Antibody Fv substitutions against a DUF3806 domain-containing protein

The target is a DUF3806 domain-containing protein from Bacillota.

Target sequence: MNIKETIDFCISSAIKLGREVYNENLDFSDESIQTVKEILDGYHERYLHPENDNGLIKNRVNTYAHVFGIYVGEVLIRKSGGSYAWKDTEYGIVLAKDEKNIINPVGKASKQIVNGVEGGDDIKSFFDVATAIIRGEFLS

Starting Fv, numbered sequentially along each chain: VH: QVQLVQSGAEVKKPGASVKVSCKASGYTFTSYLIHWVRQAPGQGLEWMGRISPKDDDTKYAPRLQDRVTMTRDTSTSTVYMELSSLRSEDTAVYYCARTEELSPGYWGQGTTVTVSS VL: DVVMTQSPLSLPVTLGQPASISCKSSQSFQQEIGKTGINWFQQRPGQSPRRLIYELDTRDSGVPDRFSGSGSGTDFTLKISRVEAEDVGVYYCMQSWFSPDTFGQGTRLEIK

The two are predicted to dock like this:
């Protein structure tokens, strides 16, 4: 599956899970990122307690990190006005403006699933910082 | 440990209704969907629908949507499936199952409903 | 509705021999990121269904490693590497990606 097909699949999966499992509409709005944060918080609890879900999340961290991380990245890319694009790199699938300007929402989603919010790894805070970077609110 | 305990067997006449309960324990009741699946004697499994205990959102199989109602009571951690206008072909074992995302991983013991004149 | 078609419907197997059950879907499933909505269940005589495999190829907790799932697109397979007496029962495939959820007709495994 090429990068385009992978991204399309993850986005459609996020929307389907949001609607079918969580009764939430992932509509690419900034508000939908709060919904993603709440889903990932729930995944952290299931990660810690695999006996409660037959180990689904613990065995599938990478899958769900891609599903929701790529969704968050798509919200960000739509805000970028074309300055960032999806790229397959040594760090995996990321948003890149160039070799020095890389945003990794999949990695952040993975950390939130494994470490939780108590580890300081919050997808919503990540999104807010990334939005500021993309909008050119930098000192460089 | 996750458990789903269903109400006992029912014998009903055609045209009546039946309400089957499924009491959940061993997990956070509002965190997982509950599905209902039935099995007529000697037949395969038929998905009936599912309910979200968190917000009472429901989806029903199109074939049954006019006759099935699913509800829940969060104070007792119990979901209910009610099937109205019963017919002899509704004779089946009715199962509740808890899903992890999209997959039913824990099943109740089943409730036999017999519809006969 | 997505139709799941199992074959064979009846599967007599000699103890210790392999068994293979096919499930074909009326619609194609994407696979490379691991969320296809393909599941396999075992139903022993007089019992509730038991999940064996979820998300195409992931064994559920407590399921022996002689059970494996595989497939892509429209073609899916459950394999039992060496059939044991306790494996007698009916096996169902199920898809949960497309609404409504649908099951295959079942495959009855018997020891012969």

All structures and changes in binding described here are computational predictions, with no measurement to confirm them.

1. L:I33Y is predicted to bind better than the start and becomes the baseline (L: and H: mark the antibody's light and heavy chains, and target residues have no prefix). In CDR-L1, L:Ile33 rests against Phe9, whereas the tyrosine reaches Thr6 and His66 and hydrogen bonds to Thr63 through its backbone. The larger ring probably helps by spanning two helical stretches of the target. The gain comes despite the loss of a salt bridge between L:Glu55 and Arg60.

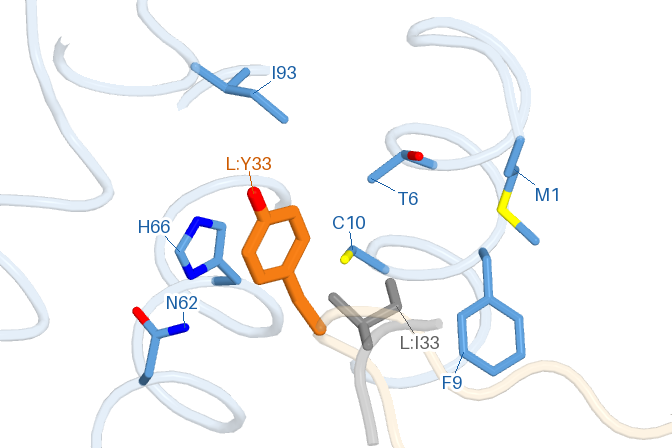
L:I33Y, with the old side chain in gray, the new one in orange and target residues, including Thr6, Phe9, Cys10 and His66, in blue. The close-ups each come from a single predicted structure, whose polar contacts are dashed; the text counts only contacts that most of the models share.

2. With L:Y33V, predicted binding is weaker. Valine gives up Thr6, His66 and the bond to Thr63, and falls back on Phe9, as isoleucine did. The L:Glu55 salt bridge returns, but a small branched side chain seems unable to cover the same surface as the ring, so tyrosine stays.

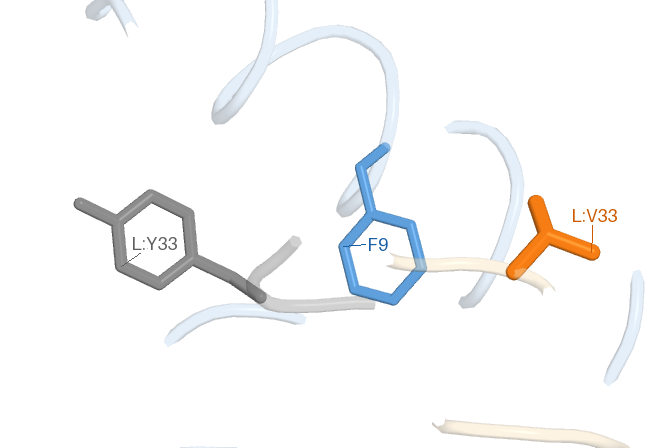
L:Y33V beside target Phe9, with the old binder overlaid on the new pose.

3. L:G34Y is predicted to bind worse and is dropped. L:Gly34 lies close to Phe9, Cys10, Ser13, Thr63 and Val67, only grazing them. Tyrosine packs against Phe9, while L:Gln30 loses its own contact with Phe9, L:Lys35 leaves Leu17 and H:Leu102 leaves Val21. There is probably too little room here to add a ring without displacing other contacts.

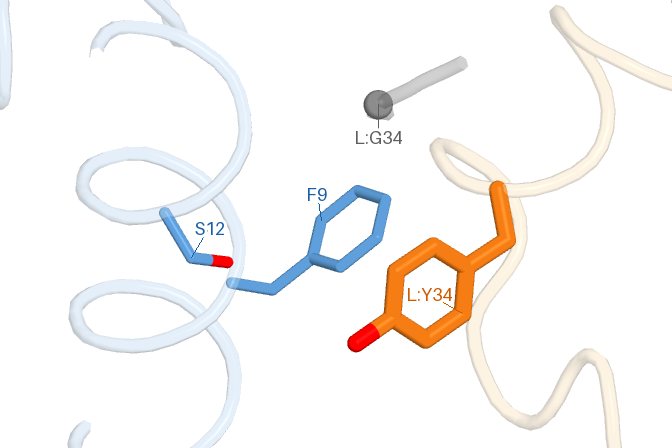
L:G34Y near target Phe9 and Ser12, with the old binder overlaid on the new pose.

4. H:S31D, in CDR-H1, gives stronger predicted binding and joins L:I33Y in the baseline. Serine has no consistent contact and aspartate only brushes Asn23, so direct contacts do not explain the result. The pose shifts, however: the H:Thr30 backbone bonds to Asn23 and H:Leu33 settles against Glu20. In exchange, H:Asp55 and H:Asp57 lose contacts with Asn23, H:Arg98 loses its bond to the Asn52 backbone, and H:Arg50 approaches the similarly charged Arg19. The benefit may lie in this rearrangement as a whole.

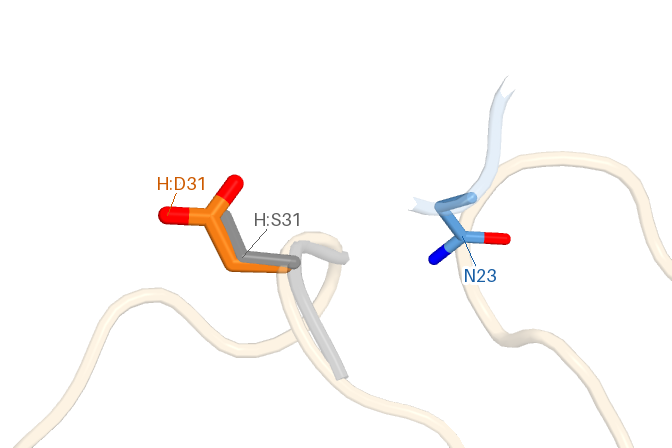
H:S31D near target Asn23, with the old binder overlaid on the new pose.

5. L:R59S leaves predicted binding about the same, and the baseline keeps arginine. This CDR-L2 position hydrogen bonds to Asn54 through its backbone, which serine can do as well.

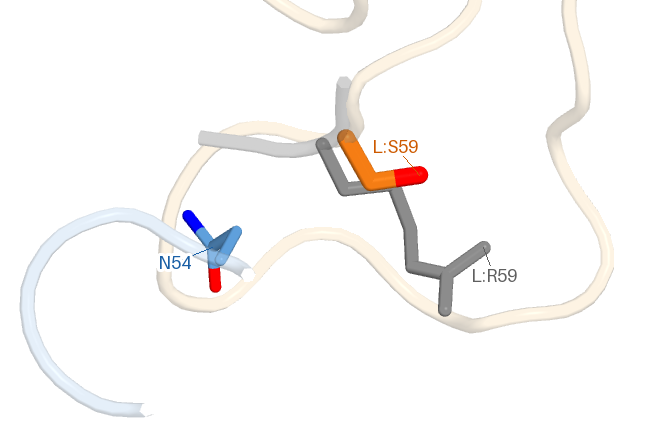
L:R59S beside target Asn54.

6. Predicted binding is also essentially unchanged with L:R59D, which is not kept. The backbone bond to Asn54 survives even a charge reversal, suggesting that the side chain contributes little.

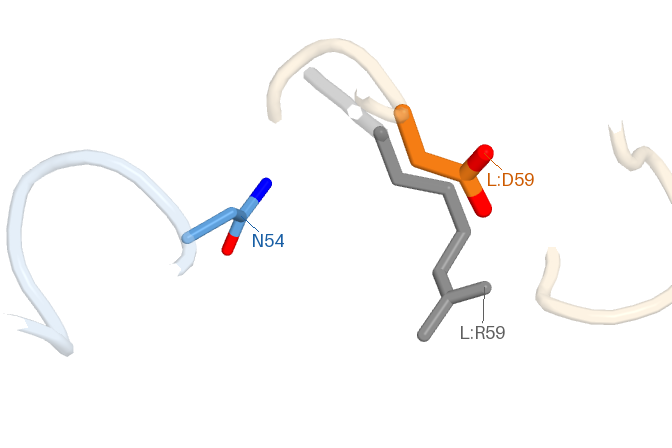
L:R59D beside target Asn54.

7. The H:S52T mutant is predicted to bind worse, so serine remains. In CDR-H2, H:Ser52 hydrogen bonds to Asn23, while threonine only leans against it. Nearby, H:Lys54 loses its bond to the Asn23 backbone and H:Asp57 loses contact with Arg19. Threonine still has a hydroxyl, but its extra methyl may spoil the geometry of this polar cluster.

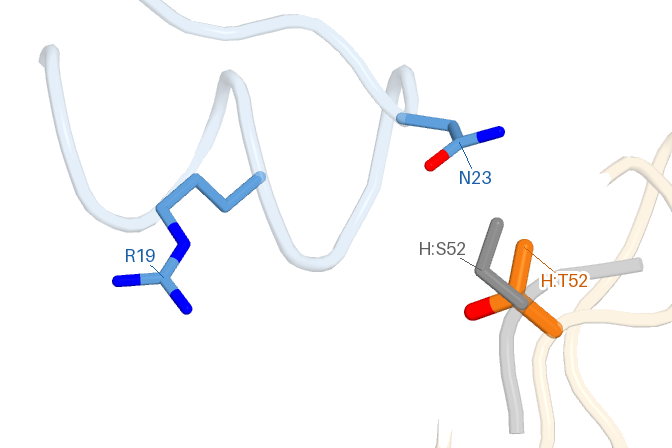
H:S52T with target Arg19 and Asn23.

8. L:T58N is predicted to bind about as well as the baseline and is not carried forward. This CDR-L2 residue trades a hydrogen bond to Arg60 for packing against Leu56. Elsewhere, H:Leu102 gains Lys16 while L:Tyr33 loses contacts with Phe9 and Ser13, and these exchanges may roughly cancel.

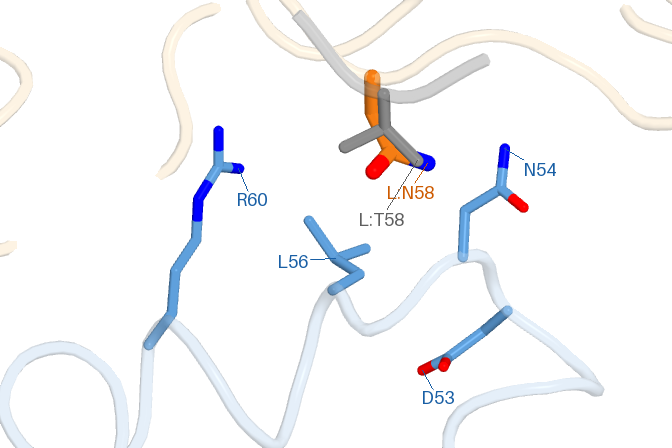
L:T58N among target Asp53, Asn54, Leu56 and Arg60.

9. For L:E55D, also in CDR-L2, predicted binding is weaker, and glutamate stays. L:Glu55 lies against Leu56 and Arg60, with both a backbone hydrogen bond and a salt bridge to the arginine. Aspartate keeps the salt bridge and the Arg60 packing but loses the rest. The pose also shifts, breaking the bonds from H:Thr30 and H:Ser52 to Asn23, although H:Asp55 gains one. Since the charge is the same, the shorter reach is the likely problem.

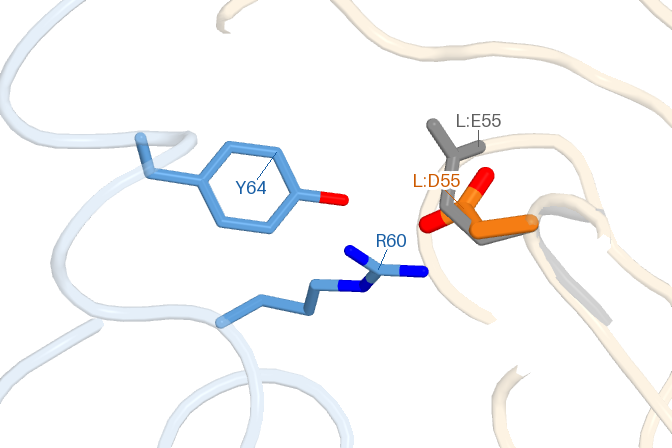
L:E55D with target Arg60 and Tyr64, with the old binder overlaid on the new pose.

10. H:K54H makes predicted binding far weaker and is discarded. From CDR-H2, H:Lys54 packs against Asn23, hydrogen bonds to its backbone and forms a salt bridge with Glu24. Histidine, shorter and mostly uncharged at neutral pH, keeps only the packing. H:Thr30 also loses its bond to Asn23, and L:Lys35 loses Leu17 and Tyr64. This target loop appears to need a long, positive partner.

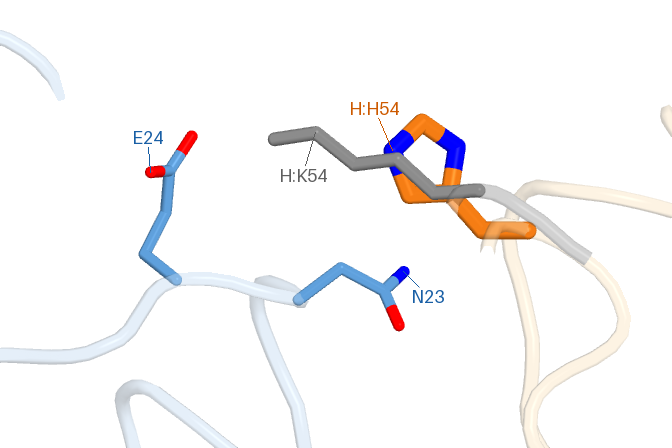
H:K54H beside target Asn23 and Glu24.

11. H:K54T is predicted to bind worse too, so lysine is retained. Threonine hydrogen bonds to Asn23, which may be why the penalty is smaller than with histidine. Neither replacement pairs with Glu24, pointing to that salt bridge as part of lysine's value.

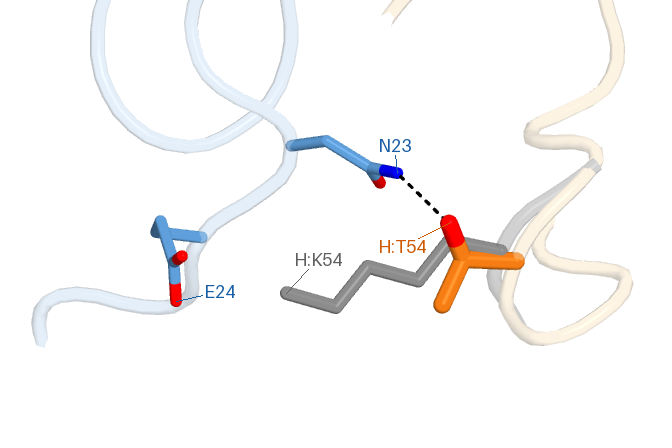
H:K54T beside target Asn23 and Glu24.

12. L:D57E makes no appreciable difference to predicted binding, and the baseline stands. Both acids form a salt bridge from CDR-L2 to Arg60, whose flexible side chain can probably accommodate the extra methylene.

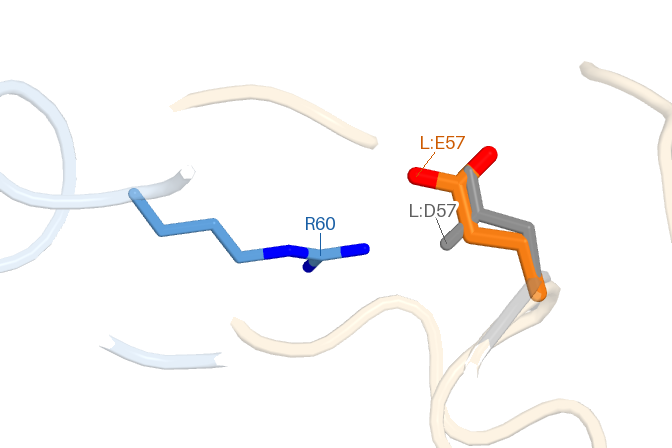
L:D57E beside target Arg60.

13. With L:Y33R, the Fv is predicted to bind far worse, and tyrosine is kept. In the current baseline, L:Tyr33 touches Thr6, Phe9, Cys10 and His66, and its backbone bonds to Ser13. Arginine retains only Phe9, and the pose shifts, costing H:Thr30 its bond to Asn23 and H:Leu33 its contact with Glu20. Taken with isoleucine and valine, this suggests that neither length nor hydrophobicity alone can replace the broad ring.

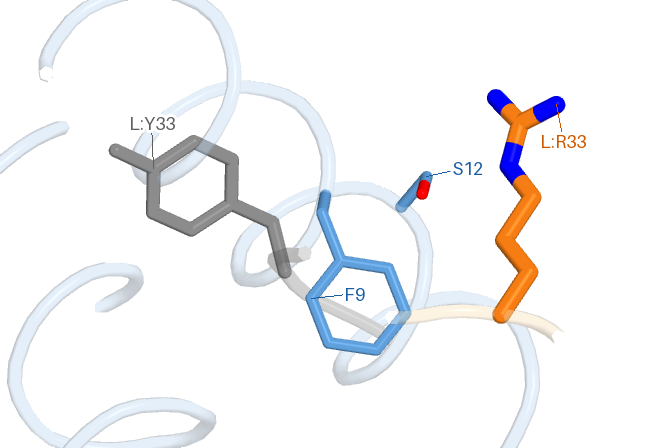
L:Y33R near target Phe9 and Ser12, with the old binder overlaid on the new pose.

14. Predicted binding is stronger with L:K35I, which enters the baseline. In CDR-L1, L:Lys35 touches Leu17 and hydrogen bonds to Tyr64. Isoleucine gives up that bond but nestles against Leu17, Thr63 and Tyr64, a largely nonpolar patch that probably suits it better than a charged group. L:Tyr33 also gains a hydrogen bond to His66 while losing Phe9 and Ser13, and the salt bridge from L:Glu55 to Arg60 disappears.

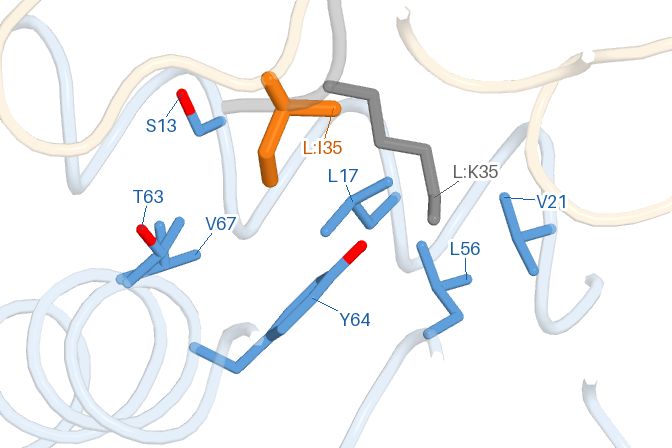
L:K35I among target residues including Leu17, Val21, Thr63, Tyr64 and Val67.

15. L:I35R is predicted to bind worse than that baseline, so isoleucine stays. Arginine contacts Leu17 and Tyr64 and restores the hydrogen bond to Tyr64, but misses Thr63, and L:Tyr33 loses its bond to His66. Both lysine and arginine make the Tyr64 bond and both trail isoleucine, so compact nonpolar packing seems to matter more here.

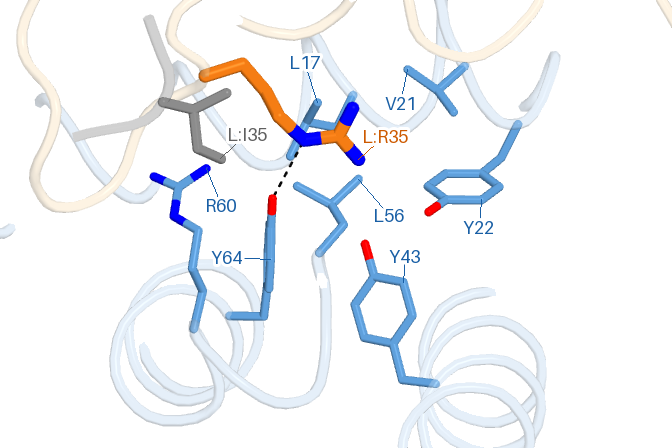
L:I35R among target residues including Leu17, Val21, Leu56, Arg60 and Tyr64.

The best design overall is H:S31D+L:I33Y+L:K35I, which is predicted to bind far better than the start and has a confidently modelled interface.

Final Fv sequence: VH: QVQLVQSGAEVKKPGASVKVSCKASGYTFTDYLIHWVRQAPGQGLEWMGRISPKDDDTKYAPRLQDRVTMTRDTSTSTVYMELSSLRSEDTAVYYCARTEELSPGYWGQGTTVTVSS VL: DVVMTQSPLSLPVTLGQPASISCKSSQSFQQEYGITGINWFQQRPGQSPRRLIYELDTRDSGVPDRFSGSGSGTDFTLKISRVEAEDVGVYYCMQSWFSPDTFGQGTRLEIK

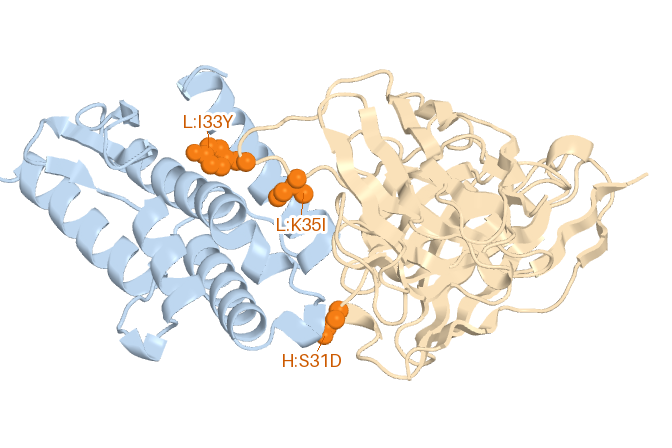
The whole final complex, with the target in pale blue, the binder in pale orange and side chains that differ from the start as orange spheres.

Against the target's helices, the predictions favor tyrosine at L:33 to span Thr6, Cys10 and His66, glycine at L:34, and a nonpolar side chain at L:35 for Leu17, Thr63 and Tyr64. L:Trp97 and H:Leu102 extend the packing along the helix from Phe9 to Val21, and H:Glu101 pairs with Arg46, though these three are untested.

At the polar patches, they favor serine at H:52 and lysine at H:54 for Asn23 and Glu24, glutamate at L:55 to reach Leu56 as well as Arg60, and either acid at L:57. Aspartate at H:31 appears to help indirectly, through the pose, while L:58 and L:59 tolerate the substitutions tried.

For predicted binding, avoid small aliphatic residues or arginine at L:33, bulk at L:34 and positive charge at L:35, and do not give up the charge at H:54. Even conservative substitutions such as H:S52T and L:E55D are disfavored, probably because fit at those positions depends on side-chain shape and length.